The target is a bacterial UbiC transcription regulator-associated domain-containing protein.

Target sequence: MTTAYLDARLPNLERNLEGIDGPISAMLERTYGVRIARIEQSIQAIALNKRQAKLLKAAAGSPALLATRRYYREDGTLIELSSAIHPSNRFTYVTSLVRG

Starting nanobody, numbered sequentially: QVQLVESGGGLVQAGGSLRLSCAASGSIANYKALGWYRQAPGKQRELVATILSDGTLIYADSVKGRFTISRDNAKNTVYLQMNSLKPEDTAVYYCRHLLSNYGGNEVYWGQGTQVTVSS

Predicted structure:
Amino acid sequence: MTTAYLDARLPNLERNLEGIDGPISAMLERTYGVRIARIEQSIQAIALNKRQAKLLKAAAGSPALLATRRYYREDGTLIELSSAIHPSNRFTYVTSLVRG
Amino acid sequence: QVQLVESGGGLVQAGGSLRLSCAASGSIANYKALGWYRQAPGKQRELVATILSDGTLIYADSVKGRFTISRDNAKNTVYLQMNSLKPEDTAVYYCRHLLSNYGGNEVYWGQGTQVTVSS
């Protein structure tokens, strides 16, 4: 379950969202010339409430991961906020840290 | 042909709530997008909320936490629950659906419903 928040003043959003084939952030860069300089991501453990559990076809109170991303321009302007809820039995967050 | 009819608009005091409905005359099961847009006097039409085919919900940042888009599969109806209304929410609200069929994807618009929020 993914939710995103965008600047509604972007022109022709209706057409550009309806034809999207990939991440919203990639569309913003290609279509609107936005350059993403920084992404802040948080991952938080939550227990699904009854509404979330129904939508995700999972048990109420069961564990899930809430992933939130904030996409910023170089000048610090927030251009996209997204959140996704993943039942933990169907999602594993994986990252690789390389010594450099 | 699918026809979209909006309802639920009206005059409301600031801080109030309205629920808009967009009833489709045919199935919306093969949707690519189901959405609400608005146009205030003298302004360009802008996104309010949309549901994409993968279930992703997209909202304008200006309505975050106040508006909720949903649908009723059995009634071929899309809703917009509007809470904590502000005078700047005053606009004509349109539903817009992109539906898939054998001829490709077709865009459908409703006629619009007026929402007026008084201070």
């Amino acid at each position: 379950m993914t939710t995103a928040y965008l600047d509604a003043r972007l022109p022709n959003l209706e057409r550009n969202l309806e034809g999207i084939d990939g991440p919203i952030s990639a569309m913003l860069e290609r279509t609107y010339g936005v350059r993403i300089a920084r992404i802040e991501q948080s991952i938080q453990a939550i227990a699904l409430n009854k509404r979330q559990a129904k939508l995700l076809k999972a048990a109420a109170g069961s564990p899930a991961l809430l992933a939130t991303r904030r996409y910023y321009r170089e000048d610090g302007t927030l251009i996209e906020l997204s959140s996704a809820i993943h039942p933990s039995n169907r999602f594993t967050y994986v990252t690789s840290l390389v010594r450099g | 042909q699918v026809q979209l009819v909006e309802s639920g608009g009206g005059l409301v005091q600031a801080g109030g709530s309205l629920r808009l409905s967009c009833a489709a005359s045919g199935s919306i099961a093969n949707y690519k997008a189901l959405g609400w847009y608005r146009q205030a006097p003298g302004k360009q039409r802008e996104l309010v909320a949309t549901i994409l085919s993968d279930g992703t919900l997209i909202y304008a940042d200006s309505v975050k936490g106040r508006f909720t888009i949903s649908r009723d599969n059995a009634k071929n109806t899309v809703y917009l629950q509007m809470n904590s209304l502000k005078p700047e929410d005053t606009a004509v609200y349109y539903c817009r659906h992109l539906l898939s069929n054998y001829g490709g994807n077709e865009v459908y618009w409703g006629q619009g419903t007026q929402v007026t929020v008084s201070s």

All structures and binding effects here are predicted by computer; none is measured in a lab.

## Variant 1

Problem: Following L52F+Y59N+L98I, how does predicted binding compare with the starting design, our first reference?

Solution: It is far worse, with no reliable pose. In the reference, the binder's CDR2 residue Y59 lies against target T3 and Y5, its backbone hydrogen-bonded to target A4 and L6. Binder L52 grazes target L17 and I20, and binder L98, in CDR3, meets target E18. Losing the aromatic ring is a plausible cause, but the swaps can't be separated.

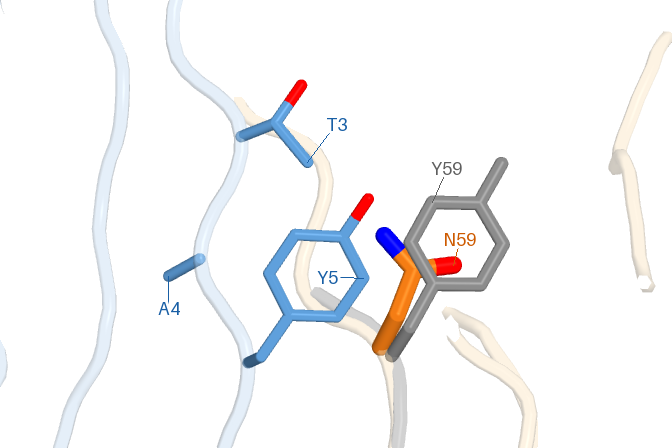
Y59N beside target T3, A4 and Y5, with the old side chain gray, the new one orange and target residues blue. Each close-up shows one of several predicted models, with close polar atoms joined by dashes; a bond that most other predictions lack is treated as absent in the text.

## Variant 2

Problem: Is this binder predicted to improve with N105P?

Solution: It appears so, and this becomes the reference. Neither residue at this CDR3 position keeps steady contact with the target, so contacts don't explain the gain. Proline restricts the backbone and may steady the loop.

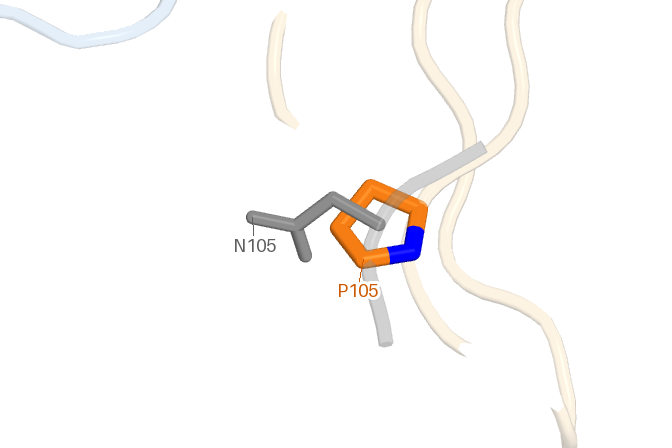
N105P, with no target residue near enough to draw.

## Variant 3

Problem: After L57W+I58V+V107P, is the binder expected to bind more or less avidly?

Solution: More avidly, it seems, and all three swaps carry forward. In CDR2, W57 keeps leucine's backbone hydrogen bonds to target T2 and A4 and its contact with target T3. The smaller V58 still touches target L6 but gives up L17 and I24. CDR3 position 107 has no lasting contact before or after.

Elsewhere, binder L47 reaches target L17, binder W109 meets target E14, and binder E106 forms a salt bridge with target R15. Binder D61 also no longer sits close to the like-charged target D7. The interface may have settled into a better fit, though no single swap can claim the credit.

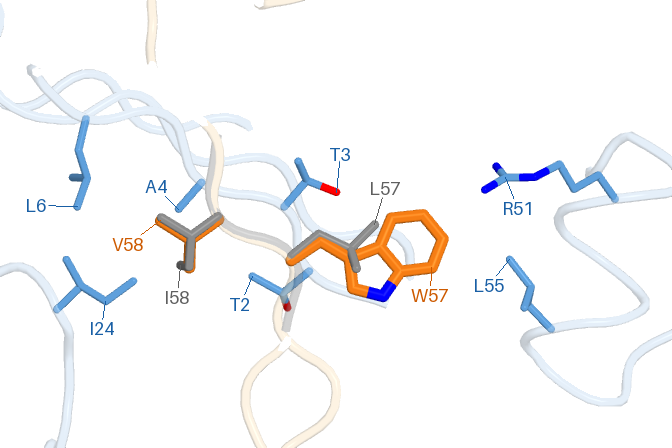
L57W+I58V with target T2, T3, A4, L6 and I24.

## Variant 4

Problem: Tighter or looser predicted binding after V58Y?

Solution: Much looser, with no dependable pose. Binder V58 rests on target L6, at a spot that also accepts isoleucine. Tyrosine's ring is probably too bulky for this hydrophobic space.

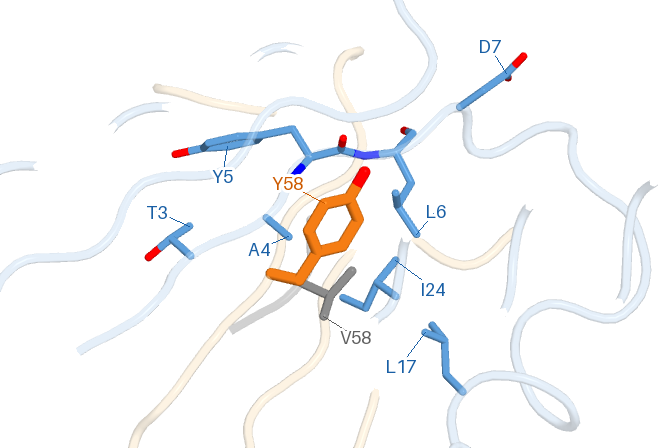
V58Y overlaid on the reference pose, near target L6, L17 and I24.

## Variant 5

Problem: How does modelled binding compare with the reference following L52M+W57Y+Y59R?

Solution: It is far worse, and the binder finds no convincing placement. These CDR2 swaps disturb binder L52's contact with target L17 and both aromatics lying along target T2 to L6. A flexible, charged arginine seems a poor substitute for Y59, but any of the swaps could contribute.

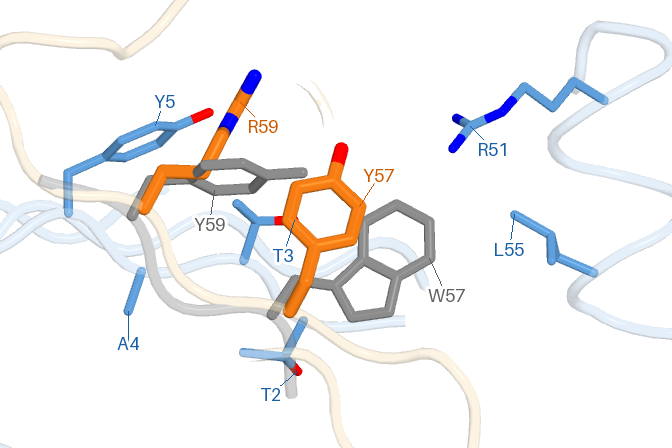
W57Y+Y59R overlaid on the reference pose, along target T2 to Y5.

## Variant 6

Problem: Does G55D improve the binder's predicted grip?

Solution: It appears not; little changes, and the reference stays. In CDR2, G55 only brushes target T2, while D55 makes a backbone hydrogen bond with it. Meanwhile, binder E106 loses its salt bridge to target R15, so gain and loss may cancel.

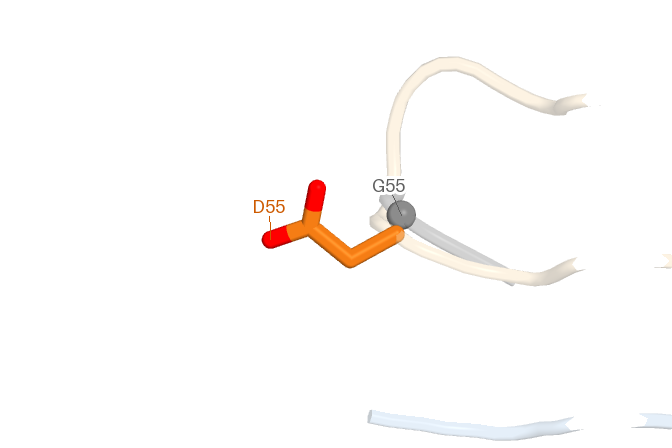
G55D, with no target residue within drawing range.

## Variant 7

Problem: After Y59W, does the modelled binder hold on more or less avidly?

Solution: Far less avidly, it seems, with no trustworthy pose. Binder Y59 fits against target T3 and Y5, so being aromatic is evidently not enough. Tryptophan's larger double ring may disrupt the backbone pairing with target A4 and L6.

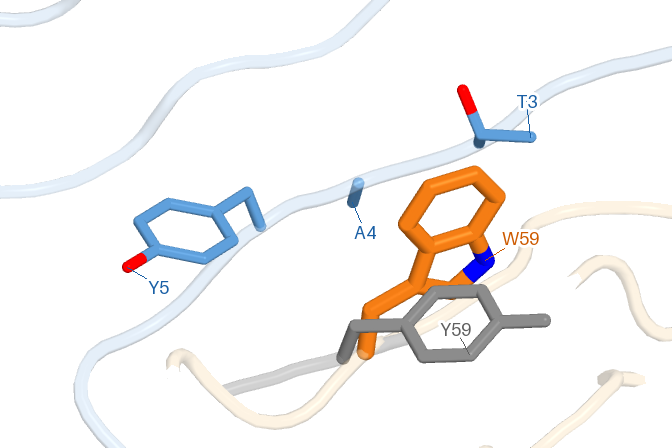
Y59W beside target T3, A4 and Y5.

## Variant 8

Problem: Is binding predicted to be tighter or looser after K32N+T56M+V58F?

Solution: Much looser, and the pose is uncertain. In the reference, binder K32 in CDR1 skims target E18, and binder T56 in CDR2 leans on target T2. Phenylalanine at binder position 58 may crowd target L6, as suspected for tyrosine, though it isn't tested alone.

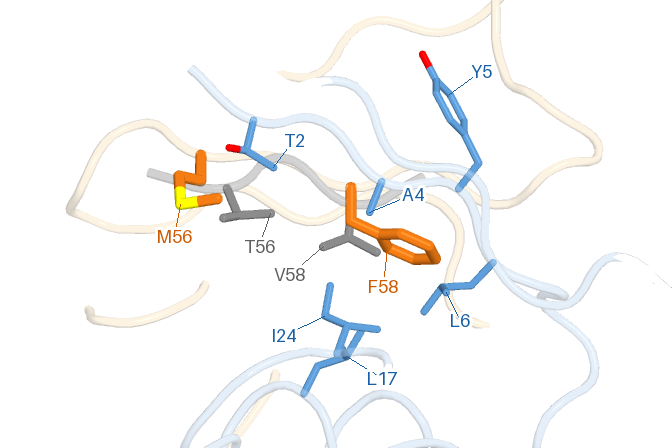
T56M+V58F overlaid on the reference pose, near target T2, L6, L17 and I24.

## Variant 9

Problem: Following W57T+R96N+L98Y, how does computed binding compare with the reference?

Solution: It is far worse, with no credible pose. Binder R96, in CDR3, lies against target E14 and E18 and forms a salt bridge with E18, which neutral asparagine cannot do. That loss could matter, but so could shrinking binder W57 beside target T3 or enlarging binder L98 beside target E18.

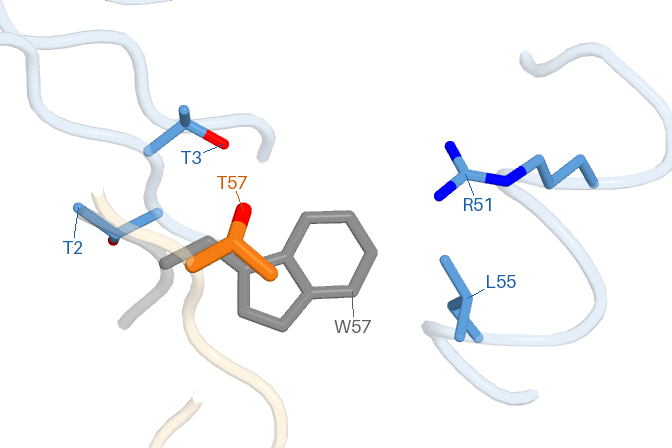
W57T overlaid on the reference pose, near target T2, T3, R51 and L55.

## Variant 10

Problem: Is the binder improved by L52R, according to the prediction?

Solution: It appears not; binding worsens. Binder L52 sits against target L17, whereas arginine touches target I20 instead. Trading a leucine-to-leucine contact for a charged side chain probably suits this greasy patch poorly.

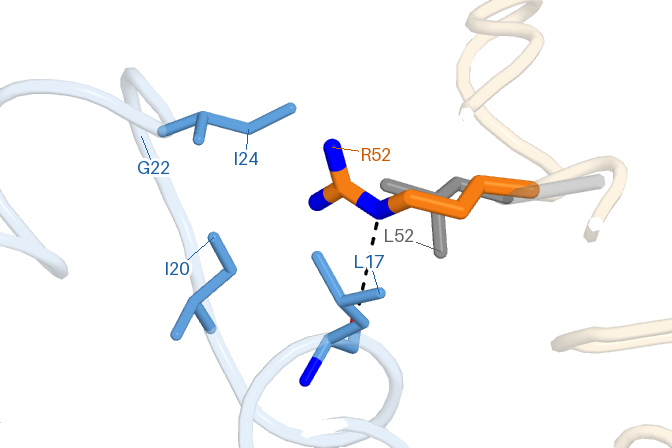
L52R near target L17, I20, G22 and I24.

## Variant 11

Problem: After T56V, should we expect more or less avid binding?

Solution: Apparently neither, so the reference stands. Binder T56 rests on target T2, while the similarly shaped valine only grazes target T2 and I24. Threonine's hydroxyl seems dispensable. Binder G55 also gains a backbone hydrogen bond to target T2, so that bond needs no aspartate.

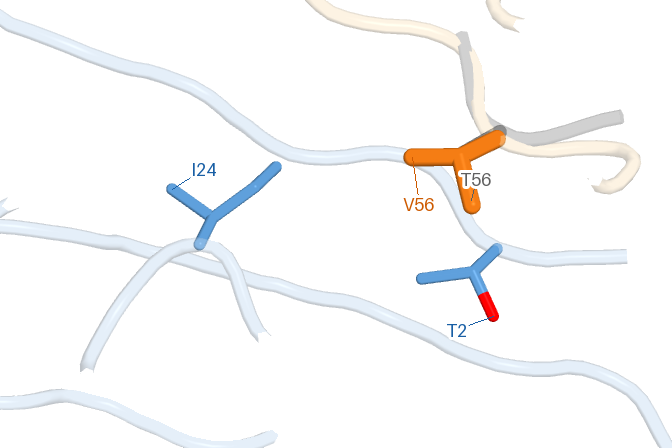
T56V beside target T2 and I24.

## Variant 12

Problem: Tighter or looser modelled binding after W57Q+V58F+E106Y?

Solution: Much looser, with no clear pose. The binder loses W57's ring beside target T3 and the charge that pairs E106 with target R15. G55D loses that salt bridge with little net effect, so the bulky F58 near target L6 is a likelier, though unproven, culprit.

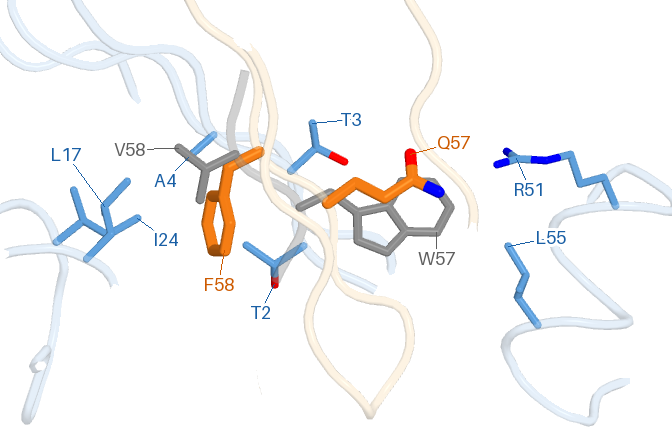
W57Q+V58F overlaid on the reference pose, near target T2, T3, A4, L17 and I24.

## Variant 13

Problem: Following Y59F, how does predicted binding measure up to the reference?

Solution: It is comparable, and the reference keeps tyrosine. Binder F59 preserves the packing against target T3 and Y5 and the backbone bonds to A4 and L6. The ring seems to do the work, with the hydroxyl adding little.

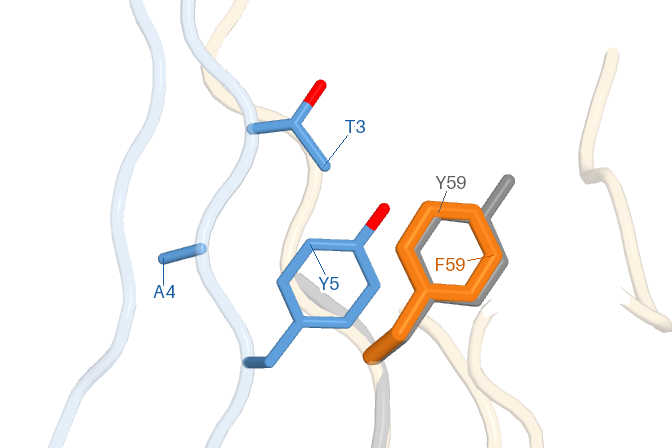
Y59F beside target T3, A4 and Y5.

## Variant 14

Problem: Is predicted binding improved by W57E+Y59W+R96F?

Solution: It appears not; binding worsens sharply and no reliable pose emerges. Y59W does this alone, so it may be explanation enough. That masks any cost of putting a charge beside target T3 or removing binder R96's salt bridge to target E18.

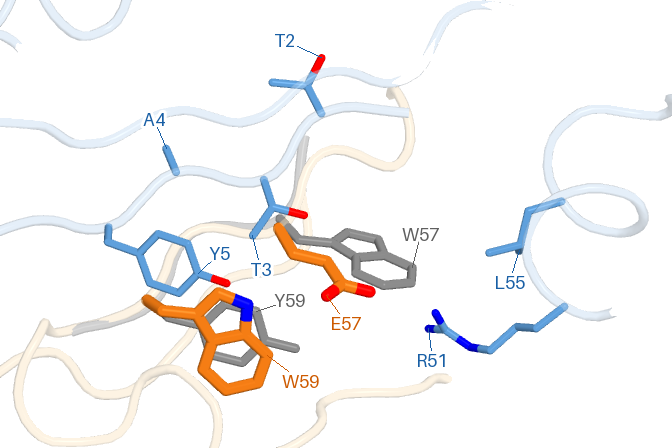
W57E+Y59W overlaid on the reference pose, along target T2 to Y5.

## Variant 15

Problem: After Y59M, is the binder predicted to bind more or less avidly?

Solution: Far less avidly, it seems, with no settled pose. Methionine is hydrophobic but flexible, and probably cannot reproduce the flat face that tyrosine or phenylalanine presents to target T3 and Y5.

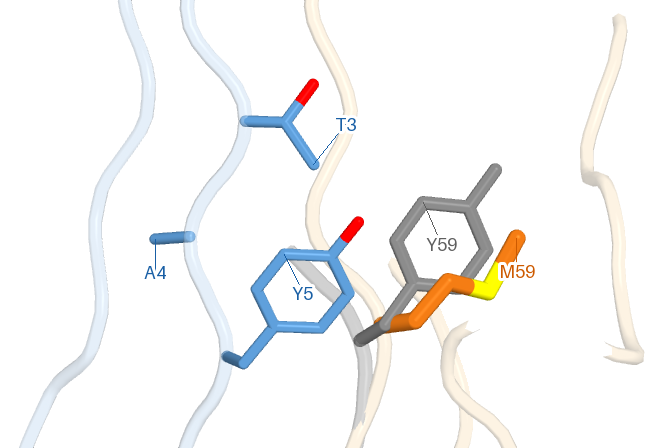
Y59M overlaid on the reference pose, beside target T3, A4 and Y5.

## Variant 16

Problem: Tighter or looser computed binding after L52V+V58I+Y59N?

Solution: Much looser, with no convincing pose. V58I restores the binder's original residue beside target L6, and L52V shortens the side chain touching target L17. Y59N removes the ring against target T3 and Y5, making it the leading suspect, though it is never isolated.

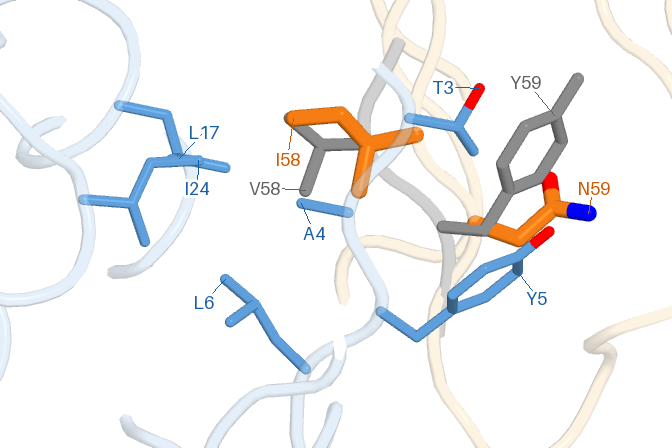
V58I+Y59N overlaid on the reference pose, near target T3 to L6, L17 and I24.

## What this target wants

The best design is variant 3, carrying L57W+I58V+N105P+V107P. It is predicted to bind far better than the start, with moderate confidence in its interface.

Final sequence: QVQLVESGGGLVQAGGSLRLSCAASGSIANYKALGWYRQAPGKQRELVATILSDGTWVYADSVKGRFTISRDNAKNTVYLQMNSLKPEDTAVYYCRHLLSNYGGPEPYWGQGTQVTVSS

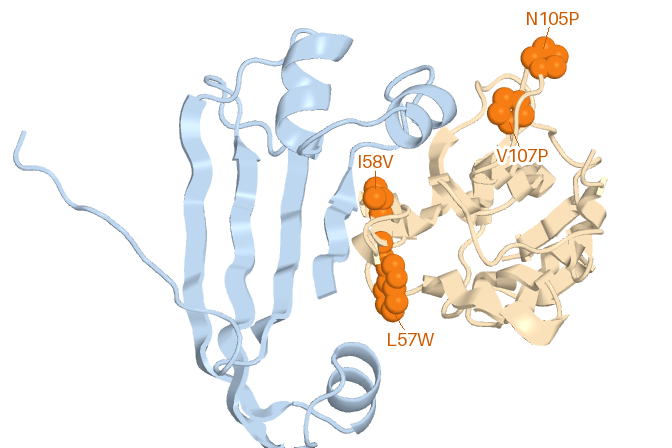
The final complex, with the target pale blue, the binder pale orange and side chains changed from the start as orange spheres.

The predictions favor a binder whose positions 57, 59 and 61 pair backbone to backbone with the target's strand from T2 to L6. Binder position 59 wants tyrosine or phenylalanine, not tryptophan or methionine. Position 58 suits valine or isoleucine, and every variant with a ring there fares badly. Position 57 accepts leucine or tryptophan, while 52 prefers leucine to arginine against target L17. Positions 55 and 56 tolerate the modest swaps tried.

Along the target's helix, the best model pairs binder R96 with target E18 and binder E106 with target R15, although neither is swapped alone. Framework residues Y37, L47 and W109 add packing there. Away from the contacts, the predictions favor proline at binder position 105, and the best design has another at 107. Above all, they argue against crowding position 58 or changing the ring shape at 59.